Heavy and light chain mutations against a bacterial lipoyl-binding domain, round by round

The target is a lipoyl-binding domain-containing protein from a bacterium, possibly one domain of a longer chain. Domains of this family typically carry a lipoyl group on a lysine. The binder is an antibody Fv, one heavy and one light variable domain. Every structure and every binding effect below was computed, and nothing was measured in a lab.

Target sequence: MYYLYTELKLKHSFCVPDLGKVEGDVVLISWLVDDGDHVDEGDEVVELETSKVTFSIESDKTGNIKLMKQKGSSVKVGEEIAVIS

Starting design, heavy and light chains: VH: DVQLQESGPSLVKPSQTLSLTCSVTGDSIEDDLYSWIRKFPGNRLEYMGFVISETFAKYNPSLKSRISITRDTSKNQYYLDLNSVTTEDTATYYCANDGPDYWGQGTLVTVSA VL: DIVLTQSPATLSVTPGNSVSLSCRASQSVSNKLHWYQQKSHESPRLLIKYASTLMSGIPSRFSGSGSGTDFTLSINSVETEDFGMYFCQQSVSSHQTFGGGTKLEIK

Predicted starting complex, target first:
């Protein structure tokens, strides 16, 4: 009888939030954390820019963050930009 | 033309929640970012925060534990709730759009026992 | 917080003279610095956005300059309707802040 140990990671998709009616692309200005950093819920992790305003987005989970988009990328509402596990 | 008008109580007791409404006419609030700004006695202005969707708002860090800004697009209104007020919250409260380039007339709210 | 320091706190001027109002930021705000006028018992009015862009309907005697940390609002040939409070505001971050204001008054 074989017992196989599988590593199960809980992954939480971190997505661009609902920014209302936005004309043009949303730009990922900068990450406020490094890839692989530990983040707590409520930590500011990324700056986004719309045609109207620049603002930071808070992590909605505690865990280790993996960055999925580069600085300067155009992103869309609902698009995954990081994974927190 | 876009017009903003604040409404709500002018007197609130300490420890209560201050609740204000901004009514917007001349444009849909879906199309813009809407904010609350207050002016203290002594002419100090403080940006309180903004709402951009039903699920996204950003707040001044000093107020984050007790502030909520929400909107109702069907009424073309957005709201300020400020919990646990003290006399330090006595100010004229303004609603405004992004920038901001349109401001309401302002409403004086006094917090007094 | 990004602190905006306005100077002078009060500026007394005879109508017809020109003035400059200073706003200094504690760190760079790029060009995301805006100027407002507020007269007694009125709401603030946006004069200049992004350091130097004059808003529609604002008299051309108003102009703005600067970038980074040092900004200036200039009023050429001050008129009597110009007296009141002037505020700068930065929007480089979502935690927007205002300066303490300069009161422009008749000499």
């Amino acid at each position: 009888m074989y017992y196989l140990y599988t590593e199960l990671k809980l992954k939480h998709s971190f997505c661009v939030p609902d920014l209302g009616k936005v004309e043009g692309d949303v730009v990922l200005i900068s990450w406020l954390v490094d890839d692989g950093d530990h983040v707590d819920e409520g930590d500011e992790v990324v700056e986004l820019e719309t045609s109207k305003v620049t603002f930071s987005i808070e992590s909605d989970k505690t865990g280790n963050i993996k960055l999925m988009k580069q600085k300067g990328s155009s992103v869309k509402v609902g698009e995954e930009i990081a994974v927190i596990s | 033309d876009v017009q903003l008008q604040e409404s709500g109580p002018s007197l609130v007791k300490p420890s209560q929640t201050l609740s204000l409404t901004c009514s917007v006419t001349g444009d849909s609030i879906e199309d813009d970012l809407y904010s609350w700004i207050r002016k203290f006695p002594g002419n100090r202005l403080e940006y309180m925060g903004f709402v951009i969707s039903e699920t996204f708002a950003k707040y001044n860090p000093s107020l984050k534990s007790r502030i909520s800004i929400t909107r109702d697009t069907s009424k073309n209104q957005y709201y300020l709730d400020l919990n646990s007020v003290t006399t330090e919250d006595t100010a004229t409260y303004y609603c405004a759009n992004d920038g901001p380039d349109y401001w309401g007339q302002g409403t004086l709210v006094t917090v007094s026992a | 917080d990004i602190v905006l320091t306005q100077s002078p706190a009060t500026l007394s001027v005879t109508p017809g003279n020109s003035v400059s109002l200073s706003c200094r930021a504690s760190q760079s705000v790029s060009n995301k610095l805006h100027w407002y006028q507020q007269k007694s018992h009125e709401s603030p009015r946006l004069l200049i956005k992004y350091a130097s862009t004059l808003m529609s309907g604002i008299p051309s005697r108003f102009s703005g300059s600067g970038s980074g940390t040092d900004f200036t609002l200039s009023i050429n040939s001050v008129e009597t309707e110009d007296f009141g409070m002037y505020f700068c505001q930065q929007s480089v971050s979502s935690h927007q802040t205002f300066g303490g204001g300069t009161k422009l008054e008749i000499k």

Residues are counted straight along each chain, not by an antibody numbering scheme. The site on the target combines loop residues (Pro17 to Lys21, Gly42, Glu44, Lys52, Val53) with strand residues (Glu47, Glu49, Thr54 to Glu58). That puts greasy side chains such as Leu19, Val53, Phe55 and Ile57 next to acids and two lysines. In the starting model, the heavy chain covers Leu19 and Phe55 with CDR-H2, while the light chain reaches Glu49 and Thr54 through Lys32. Each round below was built on the best design so far.

1. From what the model says, heavy Glu54Asp/light Val92Ala likely enhances binding, so both mutations were kept. Heavy Glu54, in CDR-H2, sat near the target's Asp18, acid against acid; the shorter Asp54 has no steady contact. Light Val92, in CDR-L3, only grazed Thr54, and Ala92 does little more, brushing Glu47 and Thr54. Heavy Asp98 also gained packing on Lys52. Relief of the repulsion at Asp18 is a plausible reason, but the two mutations were not tested apart.

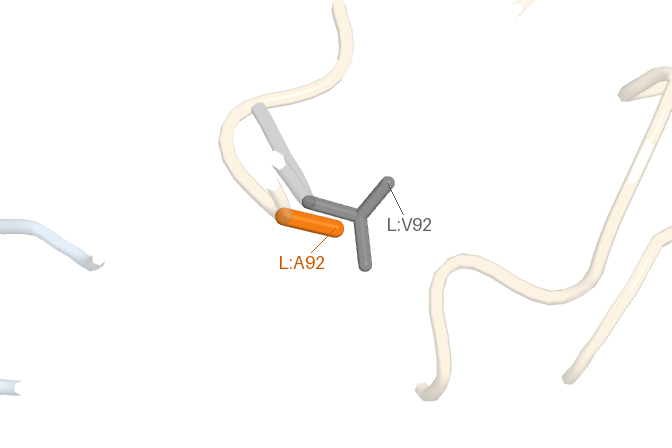
Light Val92Ala in close-up, old side chain gray and new one orange, with no target residue close enough to be drawn. Each close-up shows one of several predicted models, with close polar atoms joined by dashes; the text goes by what most predictions agree on, which may be fewer bonds.

2. Scoring heavy Ile52Thr/Ser53Trp suggests much poorer binding to the target, and the pair was dropped. Both residues are in CDR-H2. Ile52 had packed on Leu19, while the side chain of Ser53 hydrogen-bonded to the backbone of Asp18 and rested against that residue. The variant could not be placed on the target with any confidence, so there are no new contacts to compare. Trp is far bulkier than Ser and may not fit, though the swap to polar Thr could have hurt as well.

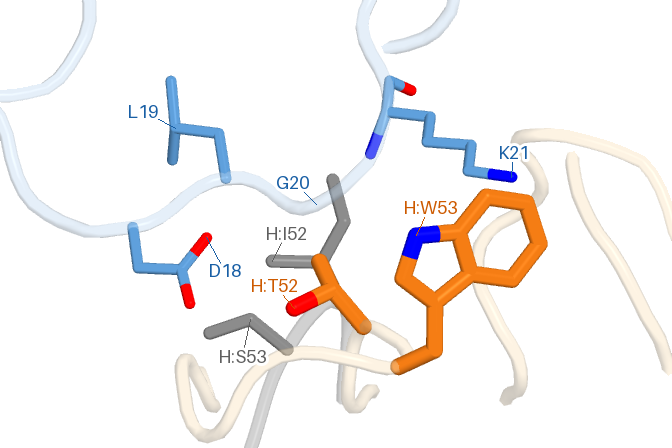
Heavy Ile52Thr and Ser53Trp, laid onto the earlier design's pose, near target residues Asp18, Leu19, Gly20 and Lys21.

3. Engineered into the best design so far, the light Lys32Gly mutation is predicted to loosen binding to the target, and it was not kept. Lys32, in CDR-L1, made a salt bridge with Glu49 and a hydrogen bond with Thr54. Gly32 makes no steady contact. This was a single mutation, and the likely reason is simple: glycine has no side chain with which to answer the acid.

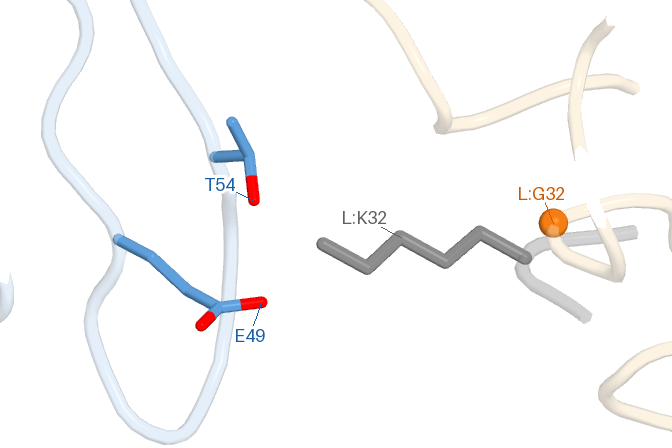
Light Lys32Gly beside target residues Glu49 and Thr54.

4. If light Ser93Gly is applied to the binder, binding is predicted to stay about flat, so the best design so far did not change. Ser93, in CDR-L3, only skimmed Thr54, and Gly93 just skims Glu47 and Thr54. The small side chain was probably contributing little here.

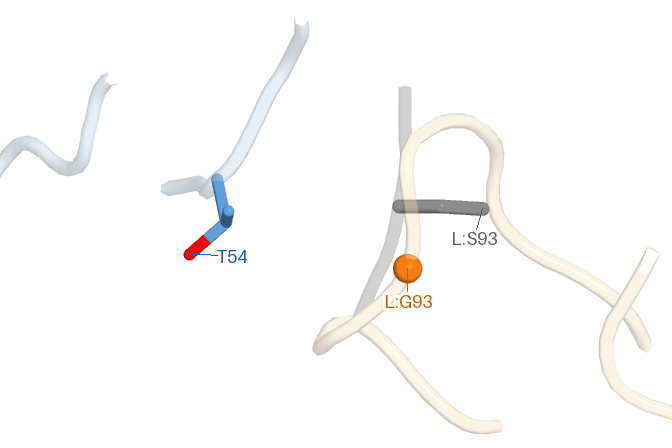
Light Ser93Gly beside target residue Thr54.

5. In the heavy Lys58Arg/light Ser91Gly variant, the predicted interaction with the target was weakened, and neither mutation went forward. Lys58, in CDR-H2, had a salt bridge with Glu44 and hydrogen bonds to Ser56 and its backbone; Arg58 kept only the bond to the backbone. In CDR-L3, Ser91 had grazed Thr54, whereas Gly91 hydrogen-bonds to it through its own backbone. Heavy Glu30 also gained a salt bridge with Lys21. Losing the Glu44 pairing may outweigh these gains, which would mean positive charge alone is not enough at 58.

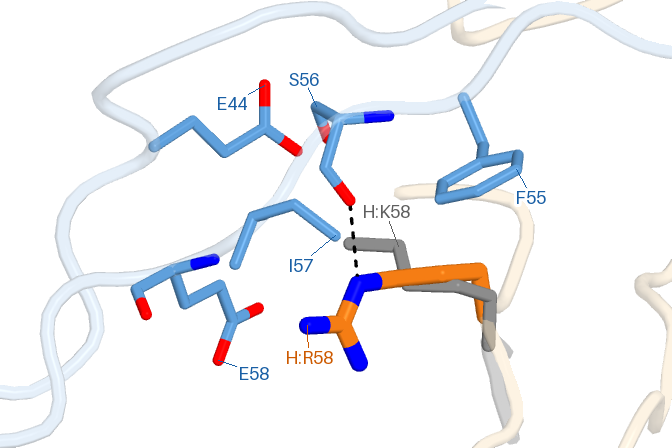
Heavy Lys58Arg among target residues Glu44, Phe55, Ser56, Ile57 and Glu58.

6. From what the model says, heavy Ile52Val/light Ser94Thr likely diminishes binding by a large margin, so the pair was rejected. Val52 still packs on Leu19, as Ile52 did. In CDR-L3, Ser94 had packed on Phe55, hydrogen-bonded to Ser56 and shared a backbone-to-backbone hydrogen bond with Thr54. Thr94 keeps the packing, but bonds to the backbone of Ser56 instead and loses the Thr54 link. These modest changes don't account for so large a drop.

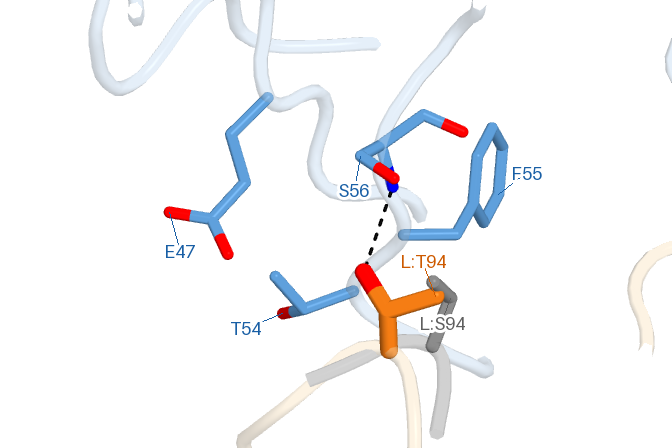
Light Ser94Thr beside target residues Glu47, Thr54, Phe55 and Ser56.

7. Scoring light Ser52Thr suggests essentially unchanged binding to the target, and the earlier design was retained. This CDR-L2 residue had no steady contact with the target as Ser and has none as Thr. A slightly larger polar side chain away from the interface would be expected to matter little.

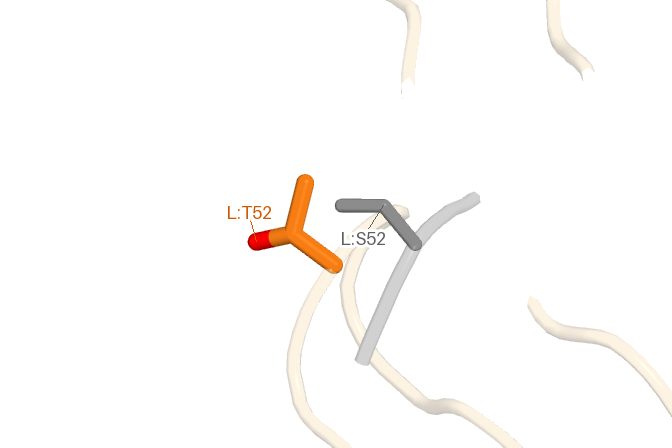
Light Ser52Thr in close-up, with no target residue close enough to be drawn.

8. Engineered into the best design so far, the heavy Ile52Val/light Tyr50Ser pair is predicted to loosen binding to the target, and it was set aside. Val52 packs on Leu19 and also reaches Phe55, so the listed contacts at that position did not shrink. Tyr50, in CDR-L2, had lightly touched Ser51 and Lys52, and Ser50 has no steady contact. Valine is smaller than isoleucine and may fill the greasy patch less well, but this pair can't show which mutation did the harm.

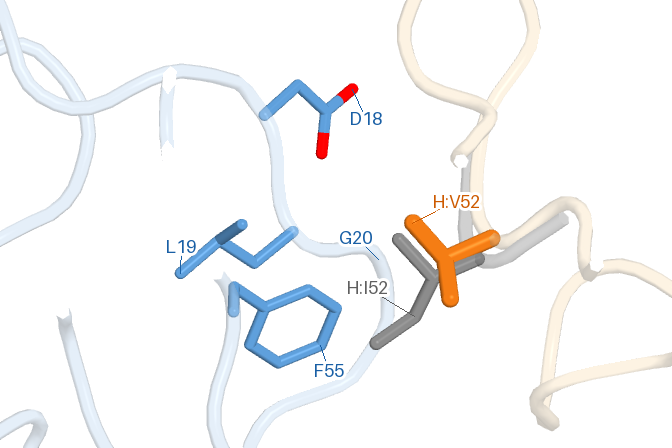
Heavy Ile52Val near target residues Asp18, Leu19, Gly20 and Phe55.

9. If light Gln96Met is applied to the binder, binding is predicted to go down, so Gln96 stayed. In CDR-L3, Gln96 had barely met Val53, while Met96 packs on it properly. On paper that is a greasy side chain finding a greasy partner, and yet the design fared worse. The contacts don't explain it.

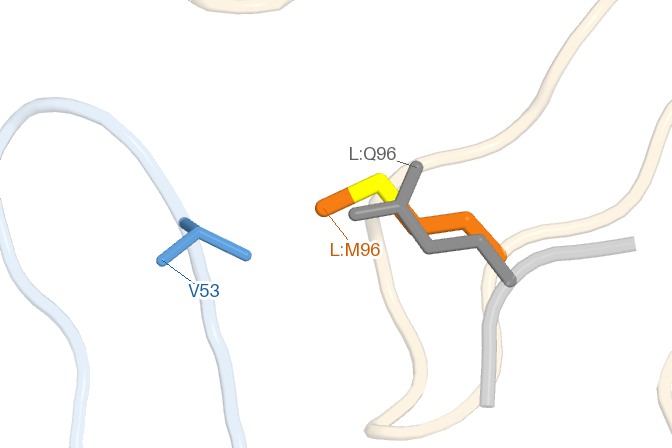
Light Gln96Met beside target residue Val53.

10. In the heavy Asp32Ser/light Ser94Asp variant, the predicted interaction with the target was weakened, and both mutations were discarded. Asp32, in CDR-H1, had a salt bridge with Lys52 that Ser32 replaces with only a glancing touch. Asp94 still packs on Phe55 and hydrogen-bonds to Ser56 and its backbone, but it loses the backbone link to Thr54 and lies near Glu44, another acid. Charge is the likely theme: one attraction removed, one repulsion added. Their shares can't be separated.

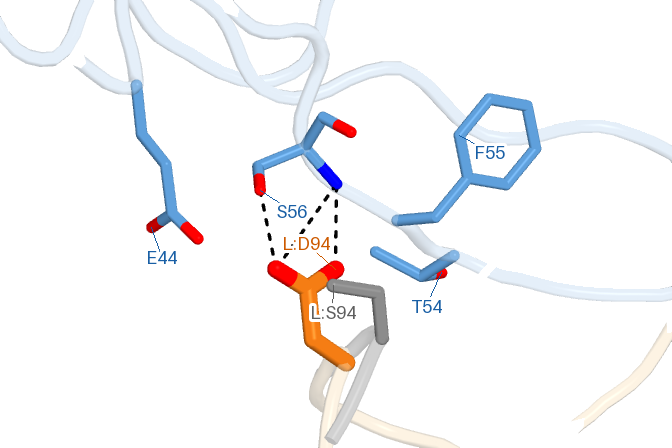
Light Ser94Asp beside target residues Glu44, Thr54, Phe55 and Ser56.

11. From what the model says, heavy Lys58Arg/light Ser94Asn likely diminishes binding, so the best design so far stood. Arg58 again kept its hydrogen bond to the backbone of Ser56 but lost the Glu44 salt bridge and the other Ser56 bond. Asn94 only brushes Glu44, Glu47, Thr54, Phe55 and Ser56, where Ser94 had made defined hydrogen bonds and packed on Phe55. The lost Glu44 pairing is a reasonable suspect, since Arg58 has now done poorly with two different partners, though never alone.

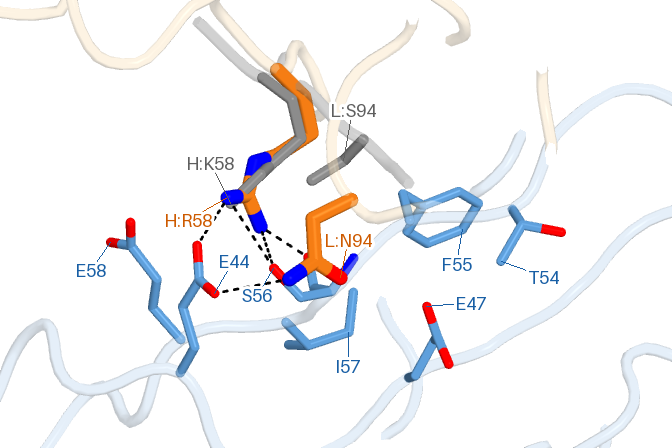
Heavy Lys58Arg and light Ser94Asn among target residues Glu44, Glu47, Thr54, Phe55, Ser56, Ile57 and Glu58.

12. Scoring light Tyr50Glu/Ser94Gly suggests roughly unchanged binding to the target, and neither mutation was adopted. Glu50 gives up Tyr50's faint touch on Ser51 and Lys52. Gly94 merely grazes Glu47, Thr54, Phe55 and Ser56, without the hydrogen bonds Ser94 had. Contacts were lost with no predicted cost, which the contacts themselves don't explain; one mutation could be masking the other.

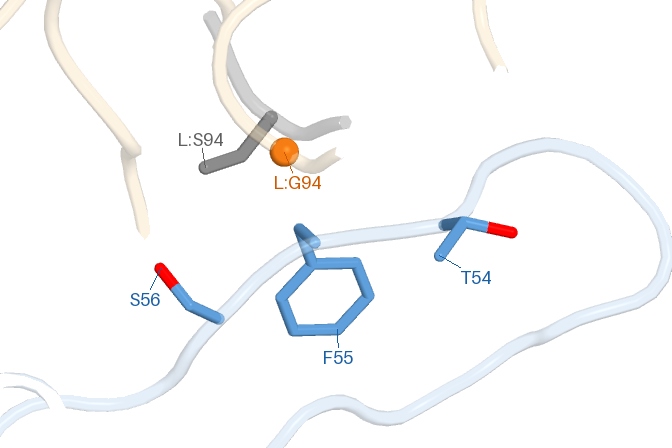
Light Ser94Gly beside target residues Thr54, Phe55 and Ser56.

13. Engineered into the best design so far, the heavy Asp98Ser mutation is predicted to tighten binding to the target, and it was carried forward. Asp98, in CDR-H3, had packed on Lys52 and formed a salt bridge with it. Ser98 keeps the packing but not the salt bridge, and heavy Phe56 no longer packs on Ile57. By contact count this looks like a loss. Perhaps Asp98 was dispensable because heavy Asp32 also pairs with Lys52, but that doesn't explain an improvement.

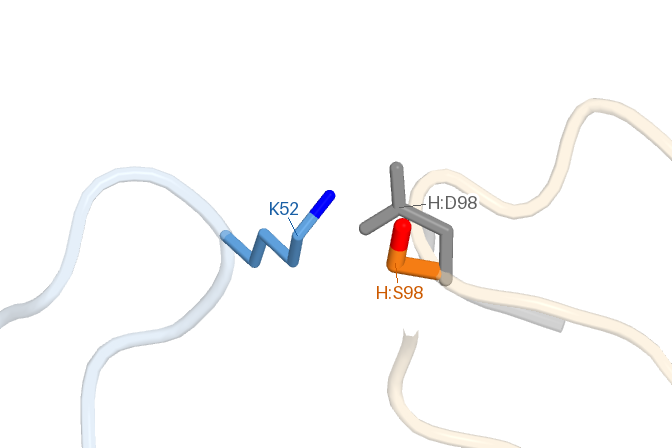
Heavy Asp98Ser beside target residue Lys52.

14. If heavy Phe56Met/light Ser94Ala is applied to the binder, binding is predicted to go down sharply, and the pair was refused. Phe56, in CDR-H2, had packed on Pro17, Leu19 and Phe55; Met56 holds Pro17, picks up Ile57 and loses the other two. Ala94 packs on Phe55 and Ser56 but can't keep the side-chain hydrogen bond to Ser56. Heavy Lys58 gained packing on Phe55. Loss of the aromatic ring at 56 is a likely contributor, though the pair was not split.

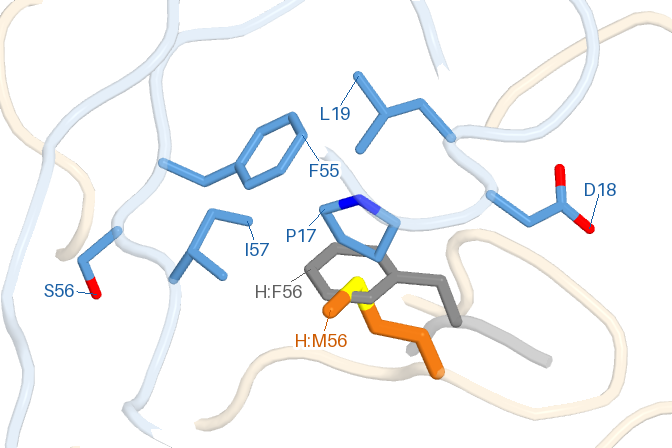
Heavy Phe56Met among target residues Pro17, Asp18, Leu19, Phe55, Ser56 and Ile57.

15. In the heavy Phe50Tyr variant, the predicted interaction with the target was weakened, and Phe50 was kept. This CDR-H2 residue had packed on both Val53 and Phe55, and Tyr50 packs only on Val53. Tyrosine is still aromatic, so the added polar hydroxyl is the probable problem in a greasy spot.

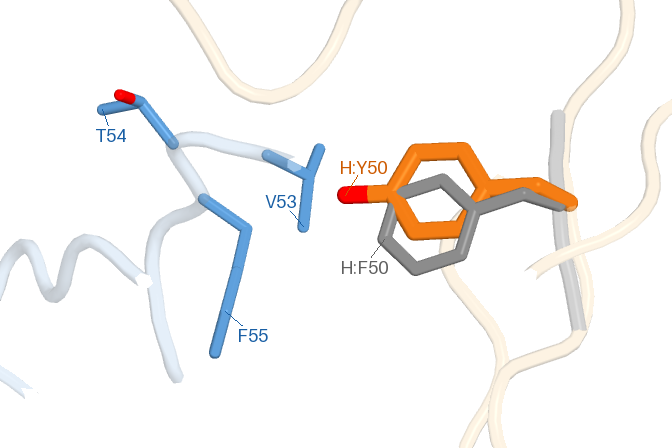
Heavy Phe50Tyr beside target residues Val53, Thr54 and Phe55.

The overall best is therefore the design from round 13, carrying heavy Glu54Asp/Asp98Ser and light Val92Ala. It is predicted to bind far better than the start, with moderate confidence in the modelled interface.

Final design, heavy and light chains: VH: DVQLQESGPSLVKPSQTLSLTCSVTGDSIEDDLYSWIRKFPGNRLEYMGFVISDTFAKYNPSLKSRISITRDTSKNQYYLDLNSVTTEDTATYYCANSGPDYWGQGTLVTVSA VL: DIVLTQSPATLSVTPGNSVSLSCRASQSVSNKLHWYQQKSHESPRLLIKYASTLMSGIPSRFSGSGSGTDFTLSINSVETEDFGMYFCQQSASSHQTFGGGTKLEIK

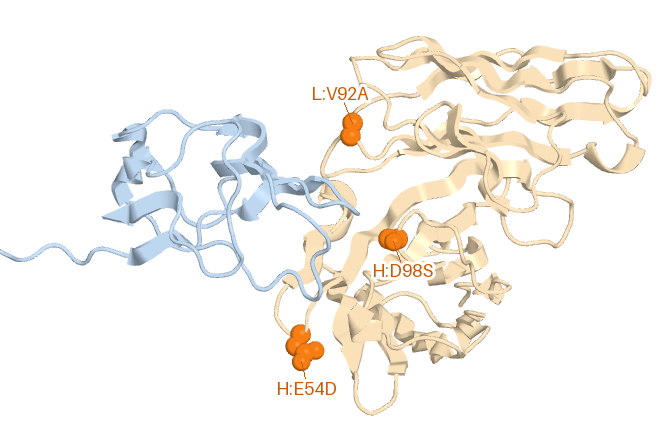
The whole final complex, target pale blue and binder pale orange, with the side chains that differ from the start as orange spheres.

So what does this target want? The predictions favor a greasy heavy-chain CDR-H2 over Leu19, Val53 and Phe55. Keep Phe at 50, where Tyr alone did worse, and preferably Phe at 56 and Ile at 52, whose replacements failed only in pairs. Around that patch, match charges: light Lys32 for Glu49, clearly supported by its single mutation, and heavy Lys58 for Glu44, where Arg lost out twice in company. Heavy Asp32 looks useful against Lys52, while Ser is preferred at heavy 98. Avoid an acid crowding Asp18 or Glu44, and be wary of bulk at heavy 53; those cautions also rest on paired mutations. Ser is the safe choice at light 94, although Gly passed in one pair. Light 52 and 93 tolerate small changes, and light Gln96 is better left alone, for reasons the contacts don't reveal.